# Interface mutations in a nanobody designed against a DUF1330 protein

Target, a DUF1330 domain-containing protein from Pseudomonadota: MAAYVVITREKTLDPAKLDEYKQVAPATFERHPVMMLASHGRKEVVEGPPIDEILILEFASYDEAIAWYRSPEYQAVSETRLQGGEYRIIITEGLTAM

Starting nanobody (VHH, 120 residues): DVQLVESGGGLVQAGGSLRLSCAASGFTFSSRAMYWGRQAPGKGREWVSGISYDGTRTAYASSVKGRFTISRDNAKNTLYLQMNNLKPEDTALYYCARLISINLDADIYWGQGTQVTVSS

Predicted complex (target, then binder):
Amino acid sequence: MAAYVVITREKTLDPAKLDEYKQVAPATFERHPVMMLASHGRKEVVEGPPIDEILILEFASYDEAIAWYRSPEYQAVSETRLQGGEYRIIITEGLTAM
Amino acid sequence: DVQLVESGGGLVQAGGSLRLSCAASGFTFSSRAMYWGRQAPGKGREWVSGISYDGTRTAYASSVKGRFTISRDNAKNTLYLQMNNLKPEDTALYYCARLISINLDADIYWGQGTQVTVSS
Repeated sequence: MAAYVVITREKTLDPAKLDEYKQVAPATFERHPVMMLASHGRKEVVEGPPIDEILILEFASYDEAIAWYRSPEYQAVSETRLQGGEYRIIITEGLTAM
Repeated sequence: DVQLVESGGGLVQAGGSLRLSCAASGFTFSSRAMYWGRQAPGKGREWVSGISYDGTRTAYASSVKGRFTISRDNAKNTLYLQMNNLKPEDTALYYCARLISINLDADIYWGQGTQVTVSS
């Protein structure tokens, strides 16, 4: 089953740290295949608290999404991300296609 | 200039096999994760399989897992998809792809595609 990672930045703390994170984070996917479903597109919060950014990633399985998030490569760069903002990150298993 | 050129498609009976190839140029192939996608008639493009830059990790859509095998040859700058036990539902235009960037306003780079048609 495919799995999805929904990432929201709830609050921006330090844009310079986010810029640093953006330079190094893409390399964490070279070992962990991923599809981008939503990134940097038009968005609107139609209900609930505001957010500054949303990304939706698709991985081949729940275990692959977990492996990416817990990888040493990603964990190293995630420290910089957390200096730059407050986030909610949810990994969820999707439905079977069809 | 980046180029991804798919080949190996064709007409095959259900239960048959095909091997797709993707020749890559214009970038450092051995440093990039690579992907296969497909688009069936009247449907959106869907993810099929992905492989890490060094080939040590692979991922498959549930609809093809156990039937399709992704591989790469970094010395030849070539990506492969071995498709076994083909079904009519696998009929699609197949593309290889490269993720450009997550944090930039950039697209996934897709090849031209190669047609796979599976007859019952």

Residues were numbered sequentially along each chain, without an antibody numbering scheme. All structures and binding changes came from computational assessment of predicted interfaces, and none was measured.

The starting site centred on target residues Phe29 to Met36, which ran from a helix through a loop into a strand. In the binder's first complementarity-determining region (CDR1), Arg32 and Ala33 engaged target Glu30, and Tyr35 lay against target Pro33 and Val34. Ser52 and Tyr53 of CDR2 met target Arg31, while framework Trp47 rested on target Met35. In CDR3, Leu99 and Ile102 covered target Phe29 and Met36, and Asn103 reached target Lys22. Each mutant was built on and compared with the current lead, initially the starting nanobody.

## Y35G

Binder Tyr35, in CDR1, lay against target Pro33 and Val34 and hydrogen-bonded to the Val34 backbone. Against the current lead, Y35G was predicted to lose on binding.

The mutant could not be placed reliably on the target. Glycine has no side chain, so the mutation probably removed both the aromatic cover for this loop and the hydrogen bond.

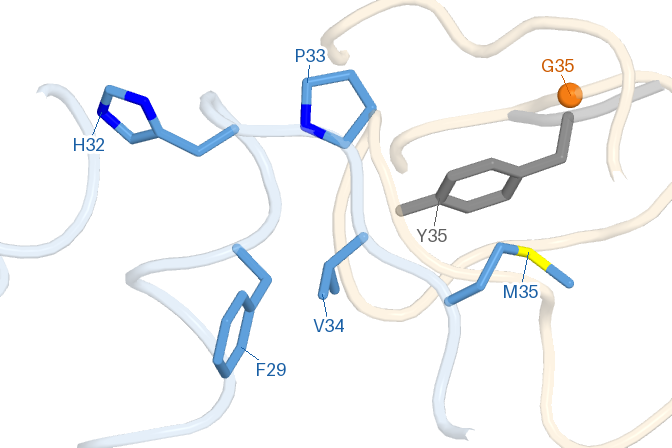
Y35G overlaid on the lead's pose near target Phe29 and His32 to Met35, with the old side chain in gray, the new residue in orange and target residues in blue. These views use one predicted model apiece and draw its polar contacts as dashes; a bond that most other predictions lack is treated as absent in the text.

## S52E

Binder Ser52, in CDR2, sat against target Arg31. With the current lead as reference, S52E came out worse in predicted binding.

No dependable binding geometry emerged. Although a glutamate might in principle pair with the arginine, there may have been too little room for a longer, charged side chain.

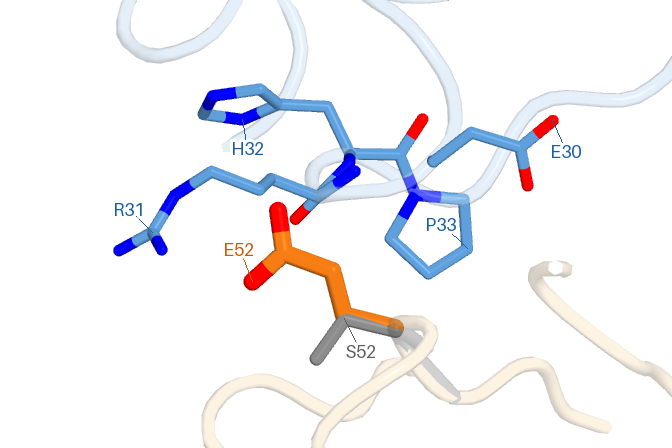
S52E overlaid on the lead's pose, with target Glu30, Arg31, His32 and Pro33.

## I51P

Binder Ile51, in CDR2, only grazed target Pro33. When the binder was modified by I51P, its predicted affinity fell.

The mutant's position on the target was uncertain, and so marginal a contact hardly explained the loss. Proline lacks an amide hydrogen and restricts the backbone, so it may have distorted the approach to binder Ser52 and Tyr53.

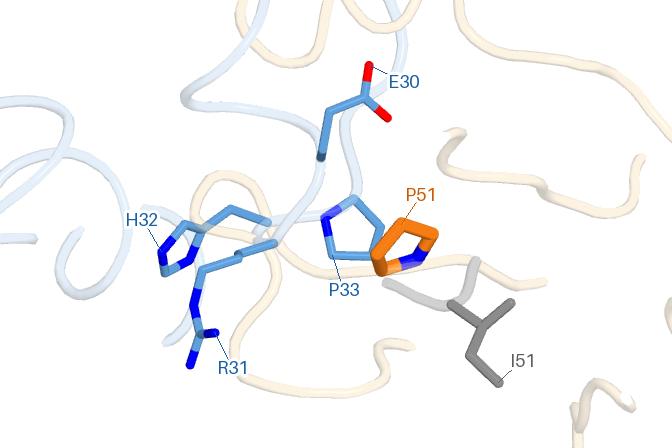
I51P overlaid on the lead's pose, with target Glu30 to Pro33.

## S31Y

Binder Ser31, in CDR1, made only a glancing contact with target Glu30. Relative to the current lead, the S31Y mutant was expected to be the weaker binder.

Modelling gave no trustworthy arrangement of the complex, leaving the cause unresolved. A bulky ring might have disturbed neighbouring binder Arg32 and Ala33, which both held target Glu30.

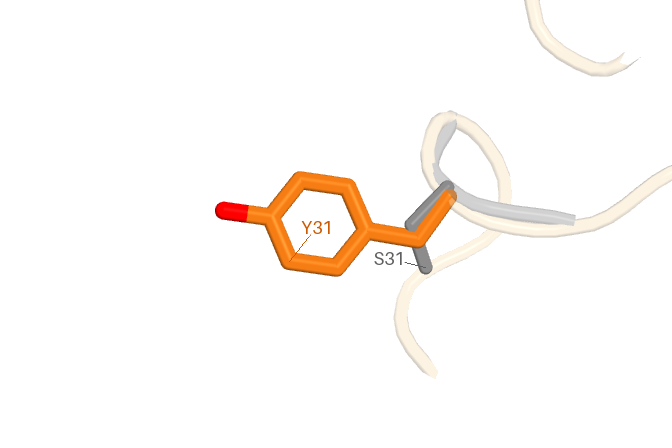
S31Y overlaid on the lead's pose, with no target residue near enough to draw.

## A106L

Binder Ala106, in CDR3, had no persistent contact with the target. Against the current lead, still the starting nanobody, the A106L mutant won on predicted affinity by a wide margin and became the new lead.

The binder shifted on the target. Its Leu106 packed against target Pro26, Phe29 and Met36 and made backbone hydrogen bonds to target Ser39 and His40. Binder Leu104 gained contacts with target Asp19 and Lys22, as did binder Asp105 with target His40. In exchange, binder Ile102 left target Met36, and binder Asn103 left target Lys22. Leucine probably reached a hydrophobic patch that alanine was too short to fill, anchoring CDR3 in a more favourable position.

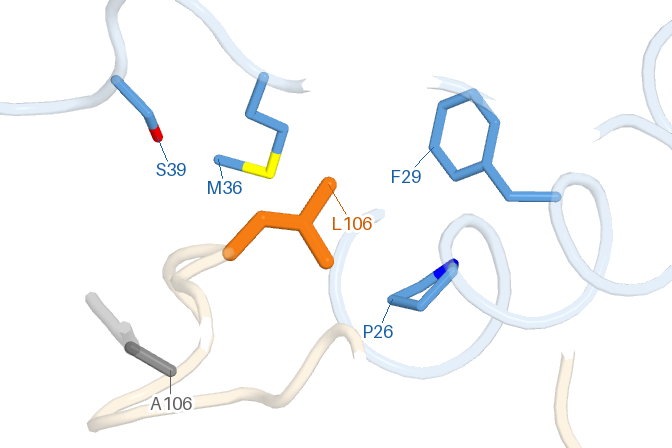
A106L with the previous binder overlaid on the new pose, showing target Pro26, Phe29, Met36 and Ser39.

## L104E

In the new lead, Leu104 of CDR3 lay along target helix residues Asp19, Lys22 and Gln23. For binding to the target, L104E was predicted to be detrimental.

Binder Glu104 found no stable partner, and binder Ser52 lost a contact with target Pro33. Although these helix residues are polar, their methylene groups offer a surface for leucine. Glutamate probably packed less well there, and repulsion from target Asp19 may have offset any attraction to Lys22.

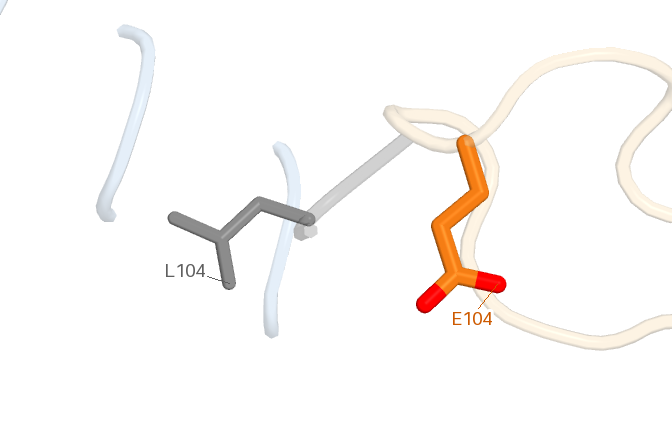
L104E with the lead overlaid on the mutant's pose and no target residue near enough to draw.

## A33N and L99G

Binder Ala33 touched target Glu30 and bonded to it through the backbone, while binder Leu99 contacted target Phe29 and Met36. Against the current lead, A33N with L99G lost heavily on computed binding.

The double mutant had no well-defined placement. Asparagine may have crowded the close approach of CDR1, and glycine may have uncovered the hydrophobic patch and loosened CDR3. The two effects could not be separated.

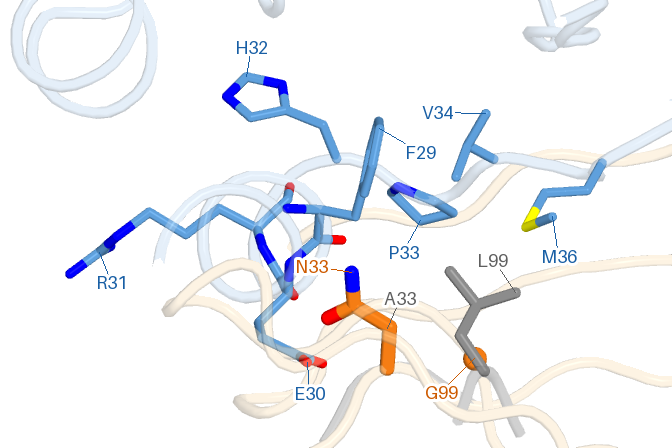
A33N and L99G overlaid on the lead's pose, with target Phe29 to Val34 and Met36.

## L99V and L106S

Binder Leu99 and Leu106 shared target Phe29 and Met36, and Leu106 also contacted target Pro26 and bonded through its backbone to Ser39 and His40. With the current lead as reference, predicted binding was far worse for L99V with L106S.

No reliable complex was obtained. Shortening one leucine and making the other small and polar plausibly stripped much of the cover from the same nonpolar surface, although neither mutation was tested alone.

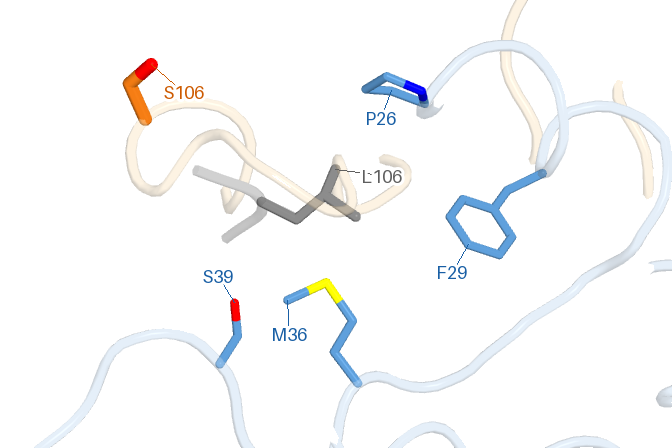
L106S overlaid on the lead's pose, with target Pro26, Phe29, Met36 and Ser39.

## Y53M

Binder Tyr53, in CDR2, packed against target Glu30 and Arg31, with a backbone-to-backbone hydrogen bond to the former and another hydrogen bond to the latter. On introduction of Y53M, modelled affinity held about steady, and the lead was unchanged.

Binder Met53 kept the packing and the backbone bond but not the bond to target Arg31, and binder Arg57 gained a contact with target Pro33. The tyrosine ring and hydroxyl therefore appeared dispensable.

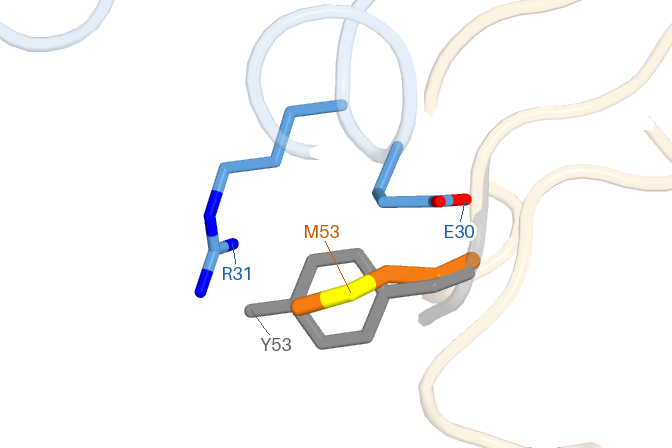
Y53M beside target Glu30 and Arg31.

## R57S

Binder Arg57, in CDR2, leaned on target Arg31, hydrogen-bonded to His32 and formed a salt bridge with Glu64. Versus the current lead, the R57S mutant was predicted to bind about equally well, and it was not retained.

Binder Ser57 merely brushed target Arg31, Pro33 and Glu64. The arginine's polar interactions may have yielded little net benefit, given the cost of shedding water and approaching the like charge of target Arg31.

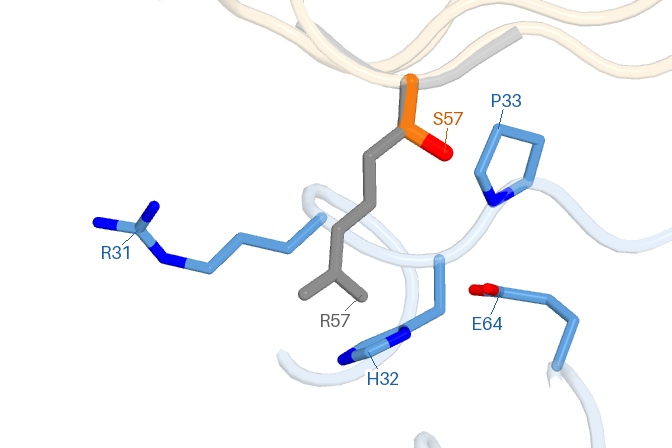
R57S with target Arg31, His32, Pro33 and Glu64.

## R32K and S101T

Binder Arg32, in CDR1, formed a salt bridge with target Glu30, whereas Ser101 of CDR3 had no consistent target contact. Against the current lead, the mutant carrying R32K and S101T won on predicted affinity, and both mutations were carried forward.

Binder Lys32 preserved the salt bridge, and binder Thr101 lightly touched target Lys22 and Pro26. Lysine may have suited the ion pair's geometry, or the branched threonine may have steadied CDR3. These small contact changes did not establish which mutation was responsible.

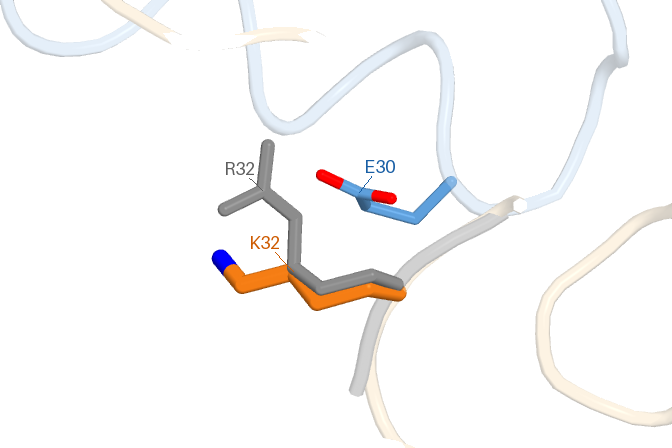
R32K beside target Glu30.

## L106A

In this lead, binder Leu106 rested on target Pro26 and Met36, with backbone hydrogen bonds to Ser39 and His40. For predicted binding, the reversion L106A was strongly detrimental.

Binder Ala106 retained only the contact with target Met36. Binder Asp105 no longer sat close to the like-charged target Glu53, but any relief was evidently insufficient. The loss of backbone bonds after a side-chain change suggested that leucine packing held the main chain in position to form them.

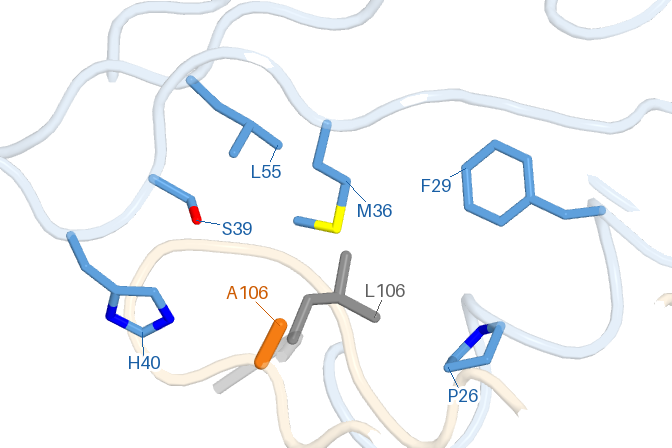
L106A with target Pro26, Phe29, Met36, Ser39, His40 and Leu55.

## D105E

Binder Asp105, in CDR3, formed a salt bridge with target Lys22, contacted His40 and lay near the negatively charged target Glu53. Against the current lead, D105E roughly tied on computed binding and was not adopted.

Binder Glu105 reproduced all three relationships. Elsewhere, binder Trp47 gained a hydrogen bond to target Glu58, and binder Arg57 settled against target Arg31. The extra methylene apparently left the balance of attraction and repulsion much as it was.

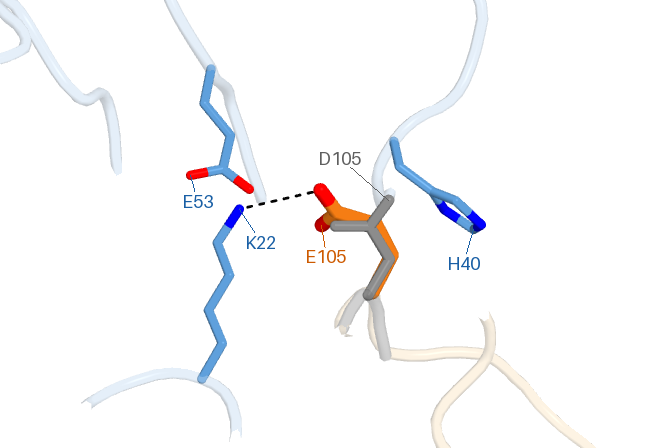
D105E with target Lys22, His40 and Glu53.

## D107S

Binder Asp107, in CDR3, only skimmed target His40. With the current lead as reference, D107S was about equivalent in predicted binding, and the lead stayed the same.

Binder Ser107 made a faint contact with target Met36, and binder Arg57 lost its hydrogen bond to target His32. Despite adjoining binder Leu106, this side chain seemed to contribute little to the interface.

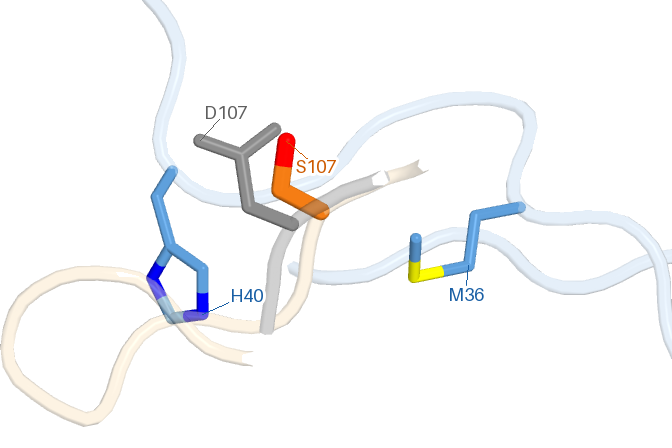
D107S with target Met36 and His40.

## K32N and A33M

Binder Lys32 and Ala33 both engaged target Glu30, the first by a salt bridge and the second by packing and a backbone hydrogen bond. When K32N and A33M were introduced together, predicted affinity fell sharply.

The mutant's binding mode could not be determined with confidence. Asparagine removed the positive charge, and methionine may have been too large to let the CDR1 backbone approach the target. Either or both could have caused the loss.

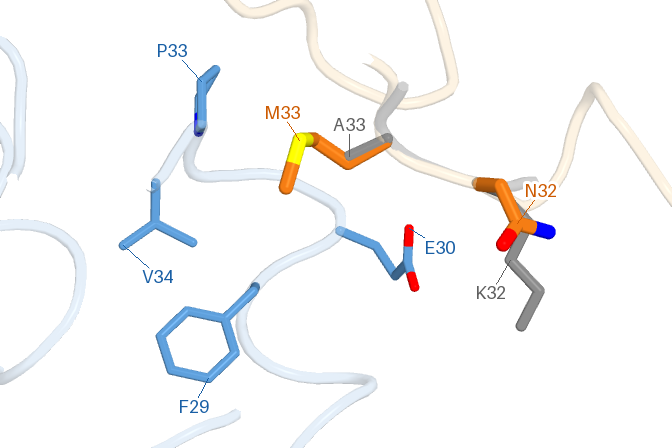
K32N and A33M with target Phe29, Glu30, Pro33 and Val34.

## Y53L

Binder Tyr53 still packed against and hydrogen-bonded to target Glu30 and Arg31. Versus the current lead, the Y53L mutant was predicted to be the stronger binder, and it became the lead.

Binder Leu53 kept the backbone bond to target Glu30 and the packing against Arg31, while giving up the tyrosine's other contacts. Binder Asp54 gained a salt bridge with target Arg31, and binder Arg57 lost its bond to target His32. A shorter side chain may have allowed the new ion pair to form. Removing the ring alone seemed insufficient, since methionine had brought no gain.

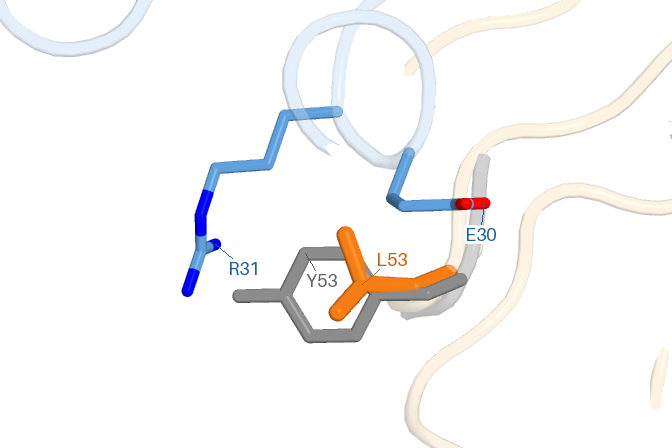
Y53L beside target Glu30 and Arg31.

## A33H and L106Q

Binder Ala33 lay against target Glu30 and binder Leu106 against target Pro26 and Met36, each also making backbone hydrogen bonds. Against the current lead, the mutant carrying A33H and L106Q lost by a large margin on modelled affinity.

No convincing placement was found. Histidine may have crowded CDR1, while glutamine would have brought a polar amide to a nonpolar patch. Their separate contributions were unknown.

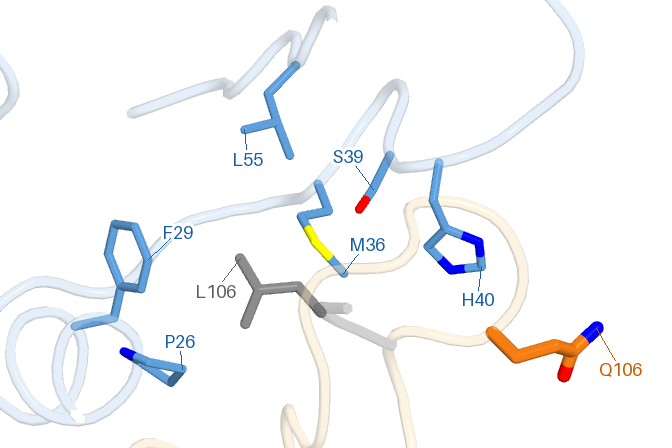
L106Q overlaid on the lead's pose, with target Pro26, Phe29, Met36, Ser39, His40 and Leu55.

## L53S

Binder Leu53 contacted target Arg31 and shared a backbone hydrogen bond with target Glu30. For binding to the target, L53S was predicted to be roughly neutral, and leucine was kept.

Binder Ser53 preserved that bond and traded the packing for an additional hydrogen bond to the target Glu30 backbone. Hydrophobicity thus appeared unnecessary here. All four residues examined at this position supported the backbone bond, and the two shorter ones seemed to fit best.

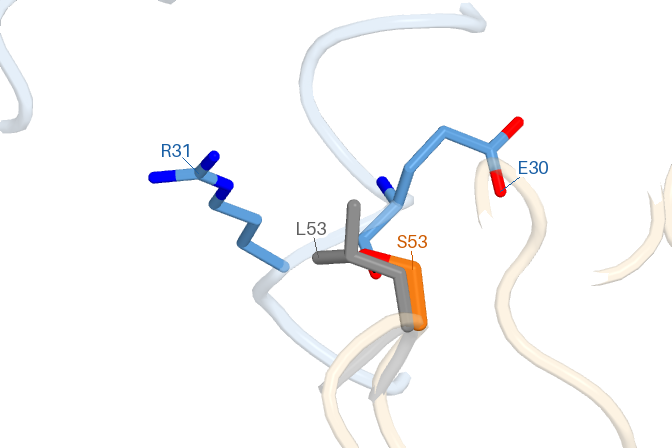
L53S beside target Glu30 and Arg31.

## L106G and D107S

Binder Leu106 packed against target Pro26 and Met36 and bonded to Ser39 and His40, whereas binder Asp107 scarcely reached target Met36 and His40. Against the current lead, L106G with D107S was predicted to lose heavily on binding.

The binder shifted, and neither new residue maintained a target contact. Binder Leu104 left target Asp19 and Lys22, binder Asp105 lost its salt bridge, and binder Ile102 moved onto target Phe29 and Met36, recalling the starting arrangement. Loss of the leucine was the likelier cause, because D107S alone had been neutral in an earlier lead.

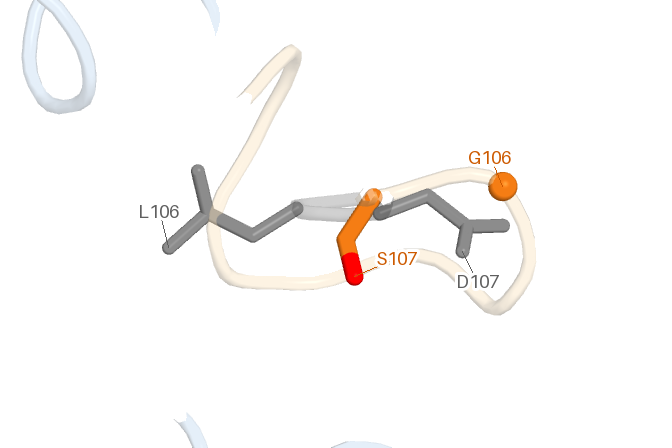
L106G and D107S with the lead overlaid on the mutant's pose and no target residue near enough to draw.

## Final design and preferences of the site

The best design carried R32K, Y53L, S101T and A106L. Its interface was modelled with confidence, and its predicted binding was far better than that of the starting nanobody.

Final sequence: DVQLVESGGGLVQAGGSLRLSCAASGFTFSSKAMYWGRQAPGKGREWVSGISLDGTRTAYASSVKGRFTISRDNAKNTLYLQMNNLKPEDTALYYCARLITINLDLDIYWGQGTQVTVSS

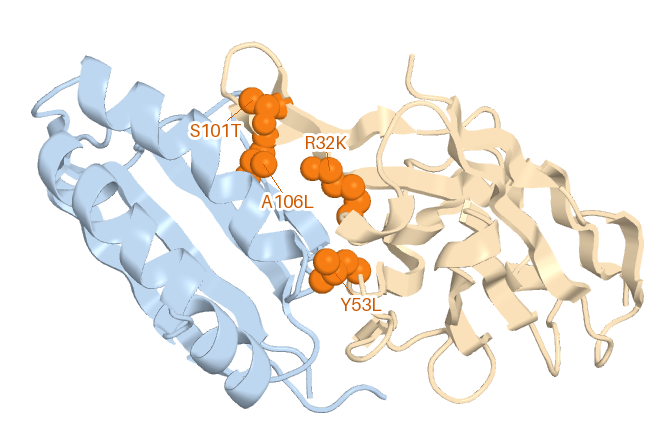
The final complex, with the target in pale blue, the binder in pale orange and side chains that differ from the start as orange spheres.

Above all, the predictions favoured leucine at binder position 106, covering target Pro26 and Met36 with its backbone bonded to Ser39 and His40. Around it, binder Leu99 and Ile108 covered target Phe29 and Met36, respectively. Leucine was preferred to glutamate at binder position 104 along the target helix, and either acidic residue served at position 105 opposite target Lys22.

Around target Glu30 to Val34, the favoured binder had a positive charge at position 32, alanine at 33 and tyrosine at 35, although positions 32, 33 and 99 were changed only in double mutants. Leucine or serine suited binder position 53, next to the salt bridge between binder Asp54 and target Arg31. Binder positions 57 and 107 tolerated serine.

The predictions argued against small or polar replacements for the CDR3 leucines and, less certainly, against larger residues at binder position 33. They also disfavoured tyrosine at binder position 31, glycine at 35, proline at 51 and glutamate at 52.